The target is the transcription regulator AsnC/Lrp ligand binding domain-containing protein from the TACK group.

Target sequence: MKAFVEIKIEAGANIERIIQLLRSTEGVKEAFAVTGHTDIIASVEASDLKGIADVVTQKIHAIKGIDNTETMVCVED

Starting antibody Fv, with the heavy chain (HC) and light chain (LC) each numbered sequentially: VH: QVQLQQSGAELMKPGASVKISCKATGYTFTDHKMAWVKQRPGHGLEWIGEIDTDSGDTNYNEKFKGKATFTADTSSNTAYMQLSSLTSEDSAVYYCARGASSNLAMDYWGQGTTLTVSS VL: DIQMTQTTSSLSASLGDRVTISCRASQDIPSTLNWYQQKPDGTVKLLIYYAKKLASGVPSRFSGSGSGTDYSLTISNLEQEDIATYFCQQQTVDTDTFGGGTKLEIK

Here is the predicted structure of the unmutated complex.
């Protein structure tokens, strides 16, 4: 199961270190700084929806400097 | 092959300044951060900070703010650390180390530079 | 700041032994914990990253484990070349912190 997570960071946070920590986080496959309404897009993989939620709430949100996230779970046939 | 070659040992007086160099070969210099580490006998390893070799942005351990200054020269693929207002407590071996591109680990280290500050 | 404690500063073991080196964080940390080997000549190598992932070229007799505050490096089947000092390192958004090191000797 795959999801994309939009991540907003706190003003003055070290975005490059946050991205490196995201890329080192189990369950996070990719993370990129982006332009637009959010700061970072990350891809997350887990076996089920609970696994996705656990990566976001327990691992991604544990990183200091993250302000807000929005999770978009991939729709499969 | 990745190599980090540091400048030679330094013998300095208290109150002076010193600049240690770290020349990188075998990889794209601007793709990796460069970290600096202090090692004193009985004090283990201390992270001094790091520089983004592309942007020049620095991140210092609070203990070393005002003591250490990092620069990077992309034309020579060389990172530098300047230590100011030297005291005997600055006597140590100093390492540069490359940050891995996909995680935060220090995957390659220089050979170390010994600094002796004589009282 | 997070403090990393390696309470054992020196350890002696025999060839072929299984050796475990401990590292404790002063508070829960993310799994961004690394292990480094420093040989007597000063040469430093990355052994383990992300608490348990083996770095390229590192023998499989090295392994990492742990989570939260308690982490371990295990060397199975100890060899002569494993004489070194071993450091854990925790990385945060703001800083990196090393443990005090554990010197391993062959008796």
């Amino acid at each position: 199961m795959k999801a994309f997570v939009e991540i907003k960071i706190e003003a003055g946070a070290n975005i490059e270190r946050i991205i490196q920590l995201l890329r080192s986080t189990e369950g996070v496959k990719e993370a990129f700084a982006v332009t637009g309404h959010t700061d970072i897009i990350a891809s997350v993989e887990a076996s089920d929806l609970k696994g996705i939620a656990d990566v976001v709430t327990q691992k991604i949100h544990a990183i200091k400097g993250i302000d807000n996230t929005e999770t978009m779970v991939c729709v499969e046939d | 092959q990745v190599q980090l070659q540091q400048s030679g040992a330094e013998l300095m007086k208290p109150g002076a300044s010193v600049k240690i160099s770290c020349k990188a070969t075998g990889y794209t210099f601007t793709d990796h951060k460069m970290a600096w580490v202090k090692q004193r006998p009985g004090h283990g390893l201390e992270w001094i900070g790091e520089i983004d070799t592309d942007s020049g942005d620095t991140n210092y351990n609070e203990k070393f703010k005002g003591k250490a200054t990092f620069t990077a020269d992309t034309s020579s693929n060389t990172a530098y650390m300047q230590l100011s207002s030297l005291t005997s407590e600055d006597s140590a071996v100093y390492y540069c180390a490359r940050g891995a591109s996909s995680n935060l680990a220090m995957d390659y280290w220089g050979q170390g530079t010994t600094l002796t500050v004589s009282s | 700041d997070i403090q990393m404690t390696q309470t054992t500063s020196s350890l002696s073991a025999s060839l072929g032994d299984r050796v475990t080196i401990s590292c404790r964080a002063s508070q829960d940390i993310p799994s961004t914990l690394n292990w480094y080997q420093q040989k007597p000549d000063g040469t430093v190598k990355l052994l383990i990253y992300y608490a348990k992932k083996l770095a390229s070229g590192v023998p499989s007799r090295f392994s990492g484990s742990g989570s939260g505050t308690d982490y371990s490096l295990t060397i199975s089947n100890l060899e002569q070349e494993d004489i070194a000092t071993y450091f854990c390192q925790q990385q945060t958004v703001d800083t990196d912190t090393f443990g005090g090191g554990t010197k391993l000797e062959i008796k």

Every structure here is computed, and every statement about binding is a prediction drawn from a modeled interface rather than a measurement.

The first candidate carries HC E50K and HC D52A and, compared with the starting design as baseline, produces looser predicted binding. The swaps reverse one negative charge in CDR-H2 and remove another. Neither design settles into a reliable position on the target, so there are no contacts to explain the loss.

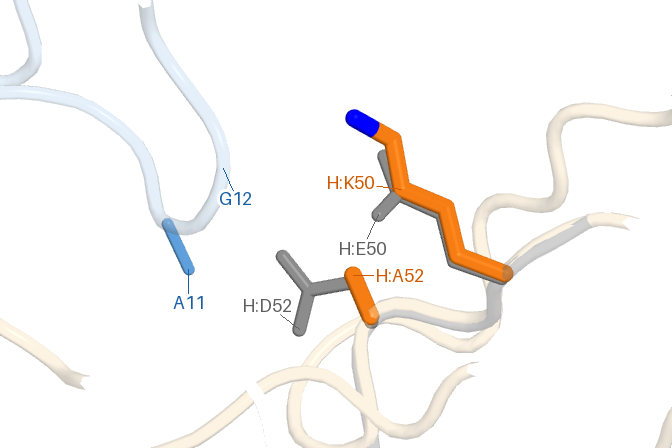
HC E50K and HC D52A near target A11 and G12, with the old binder laid onto the new pose and, as in all close-ups, old side chains gray, new ones orange and target residues blue. Throughout, dashed lines are the polar contacts of just the one model drawn; the description keeps to bonds found in a majority of the models.

When HC K33F is modeled, the complex with the target is destabilized. An aromatic ring replaces a flexible, positively charged side chain in CDR-H1. The binding geometry is uncertain with either residue, and the cause remains open.

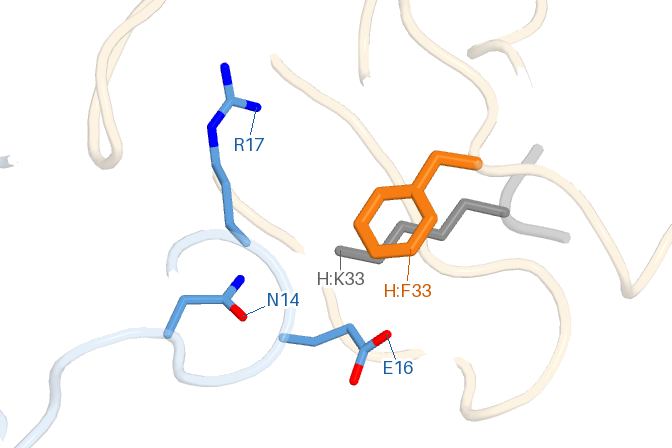
HC K33F with target N14, E16 and R17.

HC L104Y weakens predicted binding to the target. Tyrosine is longer, flatter and more polar than the leucine it replaces in CDR-H3, but without a dependable model of either complex, none of these differences can be singled out.

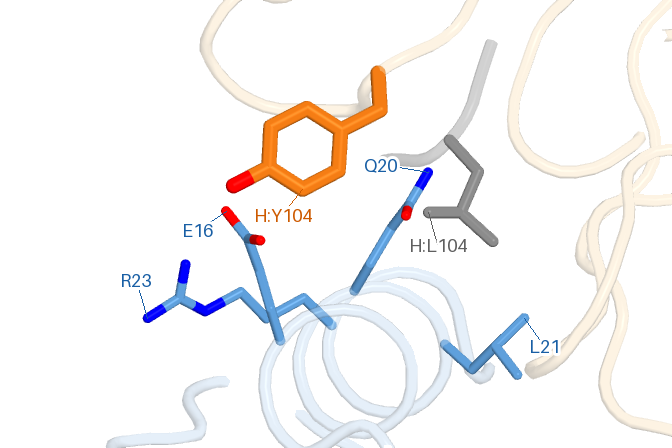
HC L104Y with target E16, Q20, L21 and R23.

For predicted binding, HC S101N is harmful. This CDR-H3 position stays polar while its hydroxyl gives way to a larger amide. No trustworthy contacts emerge to account for the result.

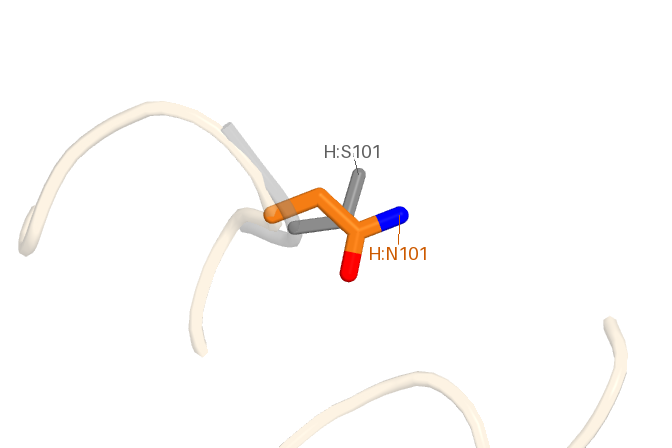
HC S101N, with the old binder laid onto the new pose and no target residue close enough to draw.

The combination of HC S101R, LC T92L and LC D94N produces looser predicted binding than the baseline. It adds a positive charge to CDR-H3, while CDR-L3 loses a hydroxyl and a negative charge. The placement of the binder remains unresolved, and the swaps cannot be judged separately.

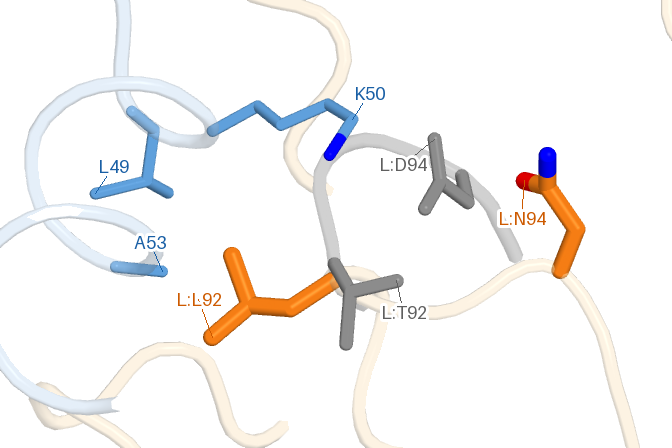
LC T92L and LC D94N with target L49, K50 and A53, the old binder laid onto the new pose.

When LC T32S and LC V93W are modeled together, the complex is destabilized. The first trims a methyl group from CDR-L1, and the second puts a bulky indole into CDR-L3. Either could be responsible, since no clear interface forms.

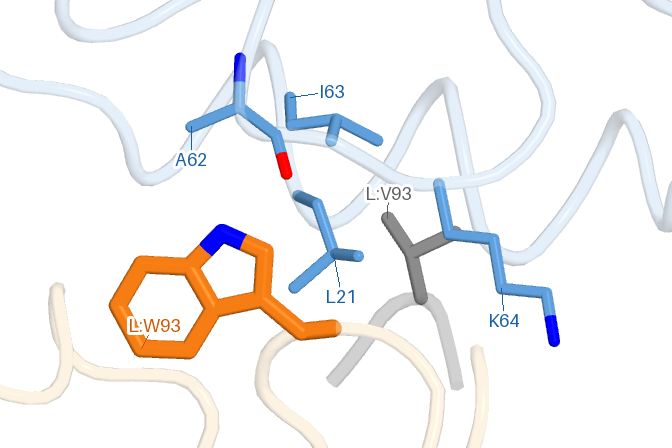
LC V93W with target L21, A62, I63 and K64, the old binder laid onto the new pose.

HC A100P, HC S102A and LC K52E together weaken predicted binding. Proline constrains the CDR-H3 backbone and removes an amide hydrogen, alanine drops a hydroxyl, and glutamate reverses a charge in CDR-L2. The model is too uncertain to show which change matters.

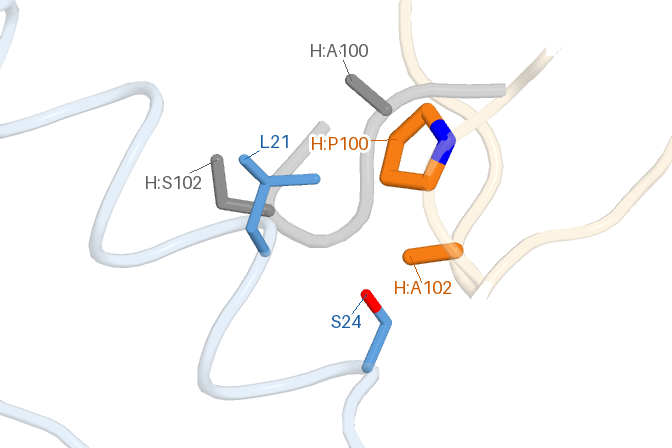
HC S102A and HC A100P with target L21 and S24, the old binder laid onto the new pose.

For predicted binding, HC N103H is essentially inconsequential. The baseline has no well-defined contacts, whereas the backbone of the new CDR-H3 histidine forms a hydrogen bond to target Q20. That bond does not involve the imidazole ring and comes with no clear overall gain, so the swap is not kept.

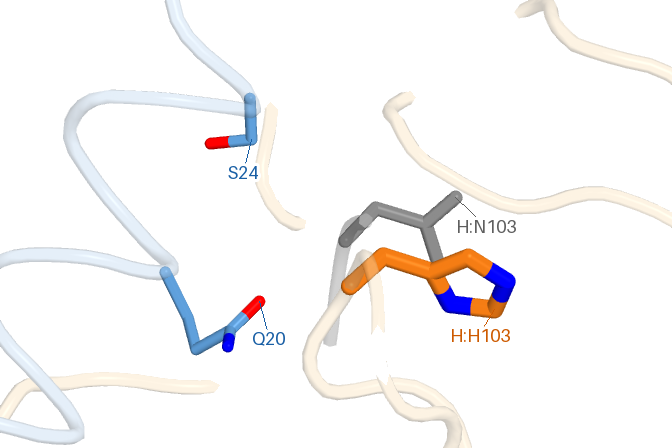
HC N103H with target Q20 and S24.

Pairing HC L104Y with LC D94N produces looser predicted binding than the baseline. The tyrosine has already fared poorly alone, and removing the CDR-L3 charge does not rescue it. Again the model offers no firm contacts to interpret.

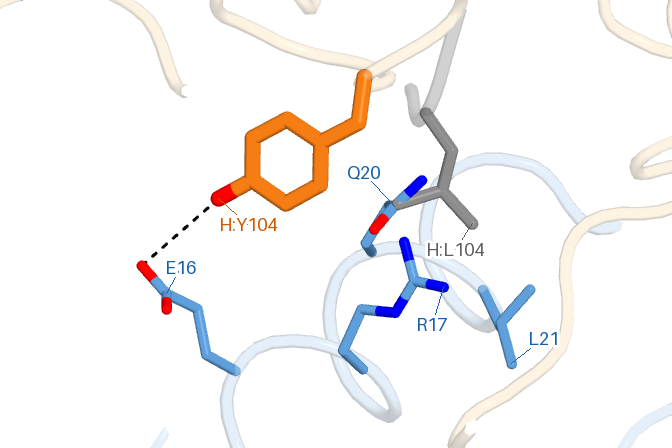
HC L104Y with target E16, R17, Q20 and L21.

When HC K33M, LC Y50L and LC T92L are modeled, the complex is destabilized. Each exchanges a side chain capable of hydrogen bonding for a hydrophobic one, in CDR-H1, CDR-L2 and CDR-L3 respectively. This greasier surface finds no definite place on the target, and the starting design remains the baseline.

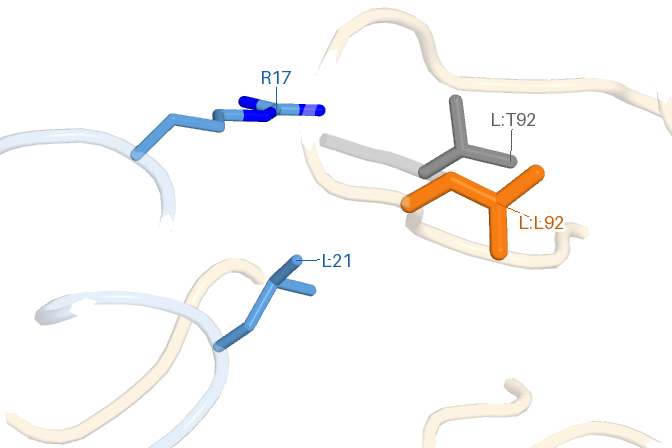
LC T92L with target R17 and L21.

LC T32F strengthens predicted binding to the target. With threonine at this CDR-L1 position, the binder has no settled orientation. With phenylalanine it does, and the ring rests against target L21, on a helix, and target I63, in a loop. A broad nonpolar face is well suited to covering these aliphatic side chains and probably anchors the complex. This candidate becomes the baseline.

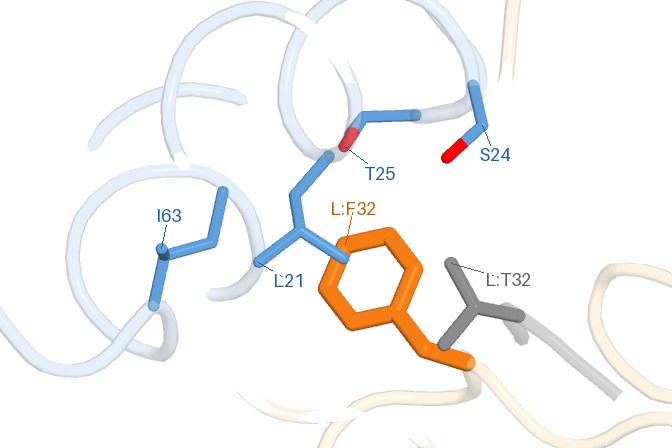
LC T32F with target L21, S24, T25 and I63.

For predicted binding, the combination of HC K33I, HC E50M and HC N59D is severely harmful. In the baseline, HC K33 donates a hydrogen bond to target Q20, HC E50 lies against target R17 and forms a salt bridge with it, and HC N59 only grazes target N14 and R17. After the swaps, the binder no longer docks convincingly. Isoleucine and methionine cannot reproduce those polar interactions, a plausible cause of the loss, although no single swap is isolated.

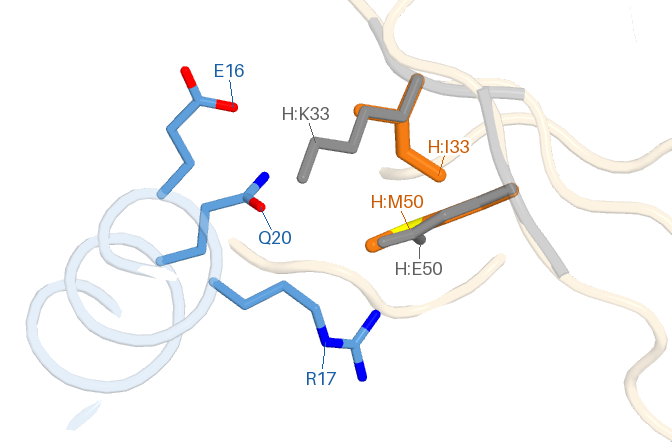
HC E50M and HC K33I with target E16, R17 and Q20, the variant laid onto the earlier design's pose.

LC F32L, compared with the baseline, produces much looser predicted binding. The phenylalanine covers target L21 and I63, but with leucine the whole arrangement becomes uncertain. Since leucine is also hydrophobic, nonpolar character alone is apparently insufficient. Taken with the weaker showing of threonine, this suggests that the site needs the reach and flat surface of the ring.

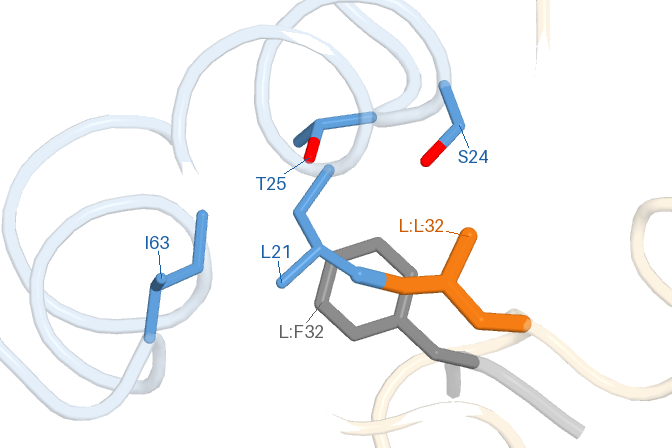
LC F32L with target L21, S24, T25 and I63.

When HC S102R and HC N103S are modeled together, the complex is greatly stabilized. The old HC S102 merely brushes target Q20, R23 and S24. The arginine lies along target R23, hydrogen bonds to the backbone of target K29 and forms a salt bridge with target E30, while its own backbone bonds to that of target S24. Its length thus carries CDR-H3 past the helix to a neighboring strand, which may outweigh the cost of sitting near the positive charge of target R23.

Next door, HC N103 had rested on target S24, and the smaller serine makes only glancing contact with target Q20 and S24. Elsewhere, LC K53 gains a hydrogen bond to the backbone of target S24, and HC K33 loses its bond to target Q20. The arginine makes the more conspicuous contacts, but the gain belongs to the pair, and both swaps enter the baseline.

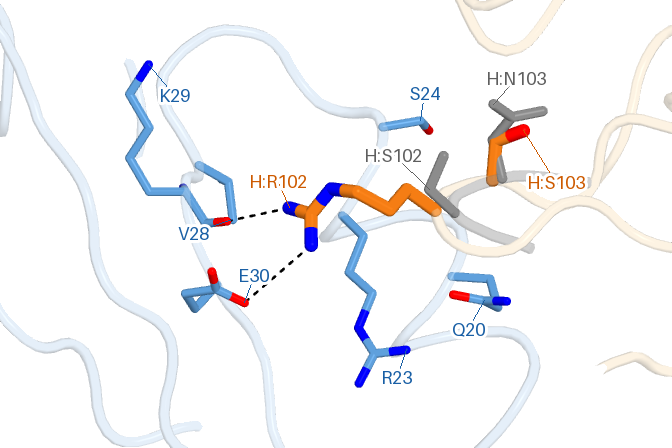
HC S102R and HC N103S with target Q20, R23, S24, V28, K29 and E30.

HC S103T with LC F32R sharply weakens predicted binding. The serine has only a light hold on target Q20 and S24, whereas the phenylalanine sits on target L21 and I63, and without them no reliable complex forms. Placing a charged group against that nonpolar patch is a likely cause, consistent with the earlier cost of removing the ring. The added branch of the threonine may also contribute.

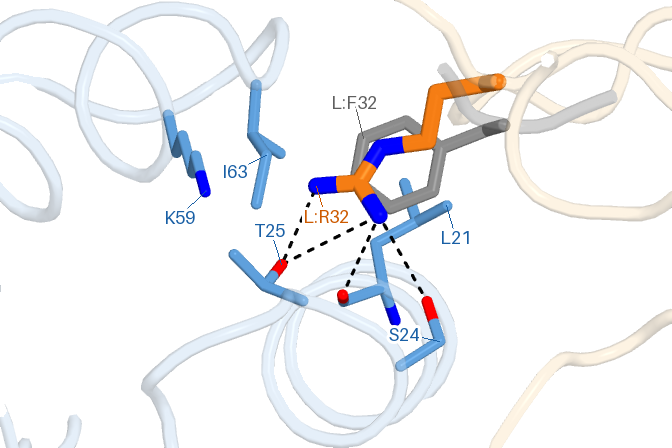
LC F32R with target L21, S24, T25, K59 and I63.

For predicted binding, the combination of HC D52Y, HC D57S and LC V93A is beneficial. In CDR-H2, HC D52 has no persistent partner, while the tyrosine leans against target E16. HC position 57 makes no lasting contact as either aspartate or serine. Removing these negative charges may ease the approach to the acidic target E16.

In CDR-L3, the alanine gives up the valine's contacts with target N14 and K64, but keeps the packing against target I18 and the hydrogen bond from its backbone to target R17. LC D94 now packs against target K64, and the backbone of HC S103 bonds to target Q20, although HC K33 comes close to the like charge of target R17. The swaps cannot be credited individually, and all are kept.

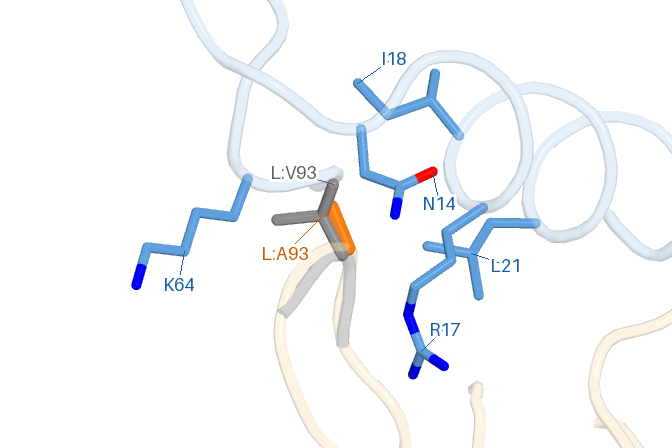
LC V93A with target N14, R17, I18, L21 and K64.

This last candidate is the best overall, with a confidently modeled interface and far stronger predicted binding than the start. It carries HC D52Y, D57S, S102R and N103S, together with LC T32F and V93A.

Final design: VH: QVQLQQSGAELMKPGASVKISCKATGYTFTDHKMAWVKQRPGHGLEWIGEIYTDSGSTNYNEKFKGKATFTADTSSNTAYMQLSSLTSEDSAVYYCARGASRSLAMDYWGQGTTLTVSS VL: DIQMTQTTSSLSASLGDRVTISCRASQDIPSFLNWYQQKPDGTVKLLIYYAKKLASGVPSRFSGSGSGTDYSLTISNLEQEDIATYFCQQQTADTDTFGGGTKLEIK

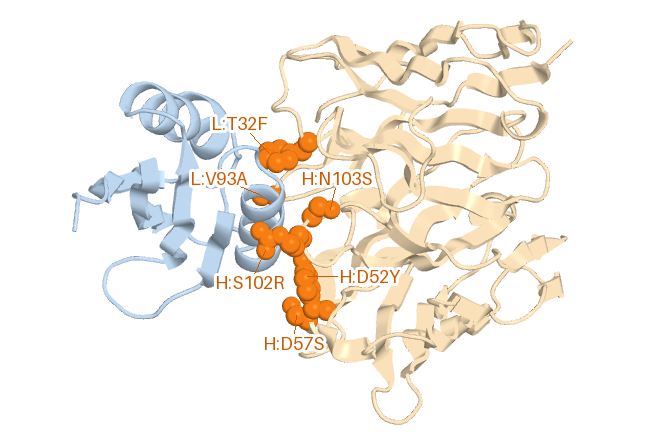
The whole final complex, with the target pale blue, the binder pale orange and side chains that differ from the start shown as orange spheres.

The predictions favor a binder that grips the target helix bearing R17, Q20 and L21. The clearest preference is for an aromatic ring at LC 32, where phenylalanine covers target L21 and I63. HC L104 adds nonpolar packing against target R17, Q20 and L21, with HC Y52 on target E16, LC A93 on target I18 and LC P30 on target A62.

Around this core, the models favor complementary charge and available backbone groups. Target R17 pairs with the acidic HC E50 and LC D96 and bonds to the backbone of LC T92, A93 and T95. Target Q20 bonds to the backbone of HC A100, S101 and S103, so loop shape probably matters there as much as side-chain identity. At the edges, LC D94 pairs with target K64, while LC K53 pairs with target E26 and the aromatic LC Y50 lies across target S24, T25 and E26. A long arginine at HC 102, accompanied by a small serine at HC 103, reaches the backbone of target K29, although its salt bridge to target E30 does not persist in the final model.

The predictions argue most directly against a smaller side chain at LC 32, tyrosine at HC 104, asparagine at HC 101 and phenylalanine at HC 33. On the less specific evidence of combined swaps, they also discourage putting a charge at LC 32 or removing the acids at HC 50 and LC 94.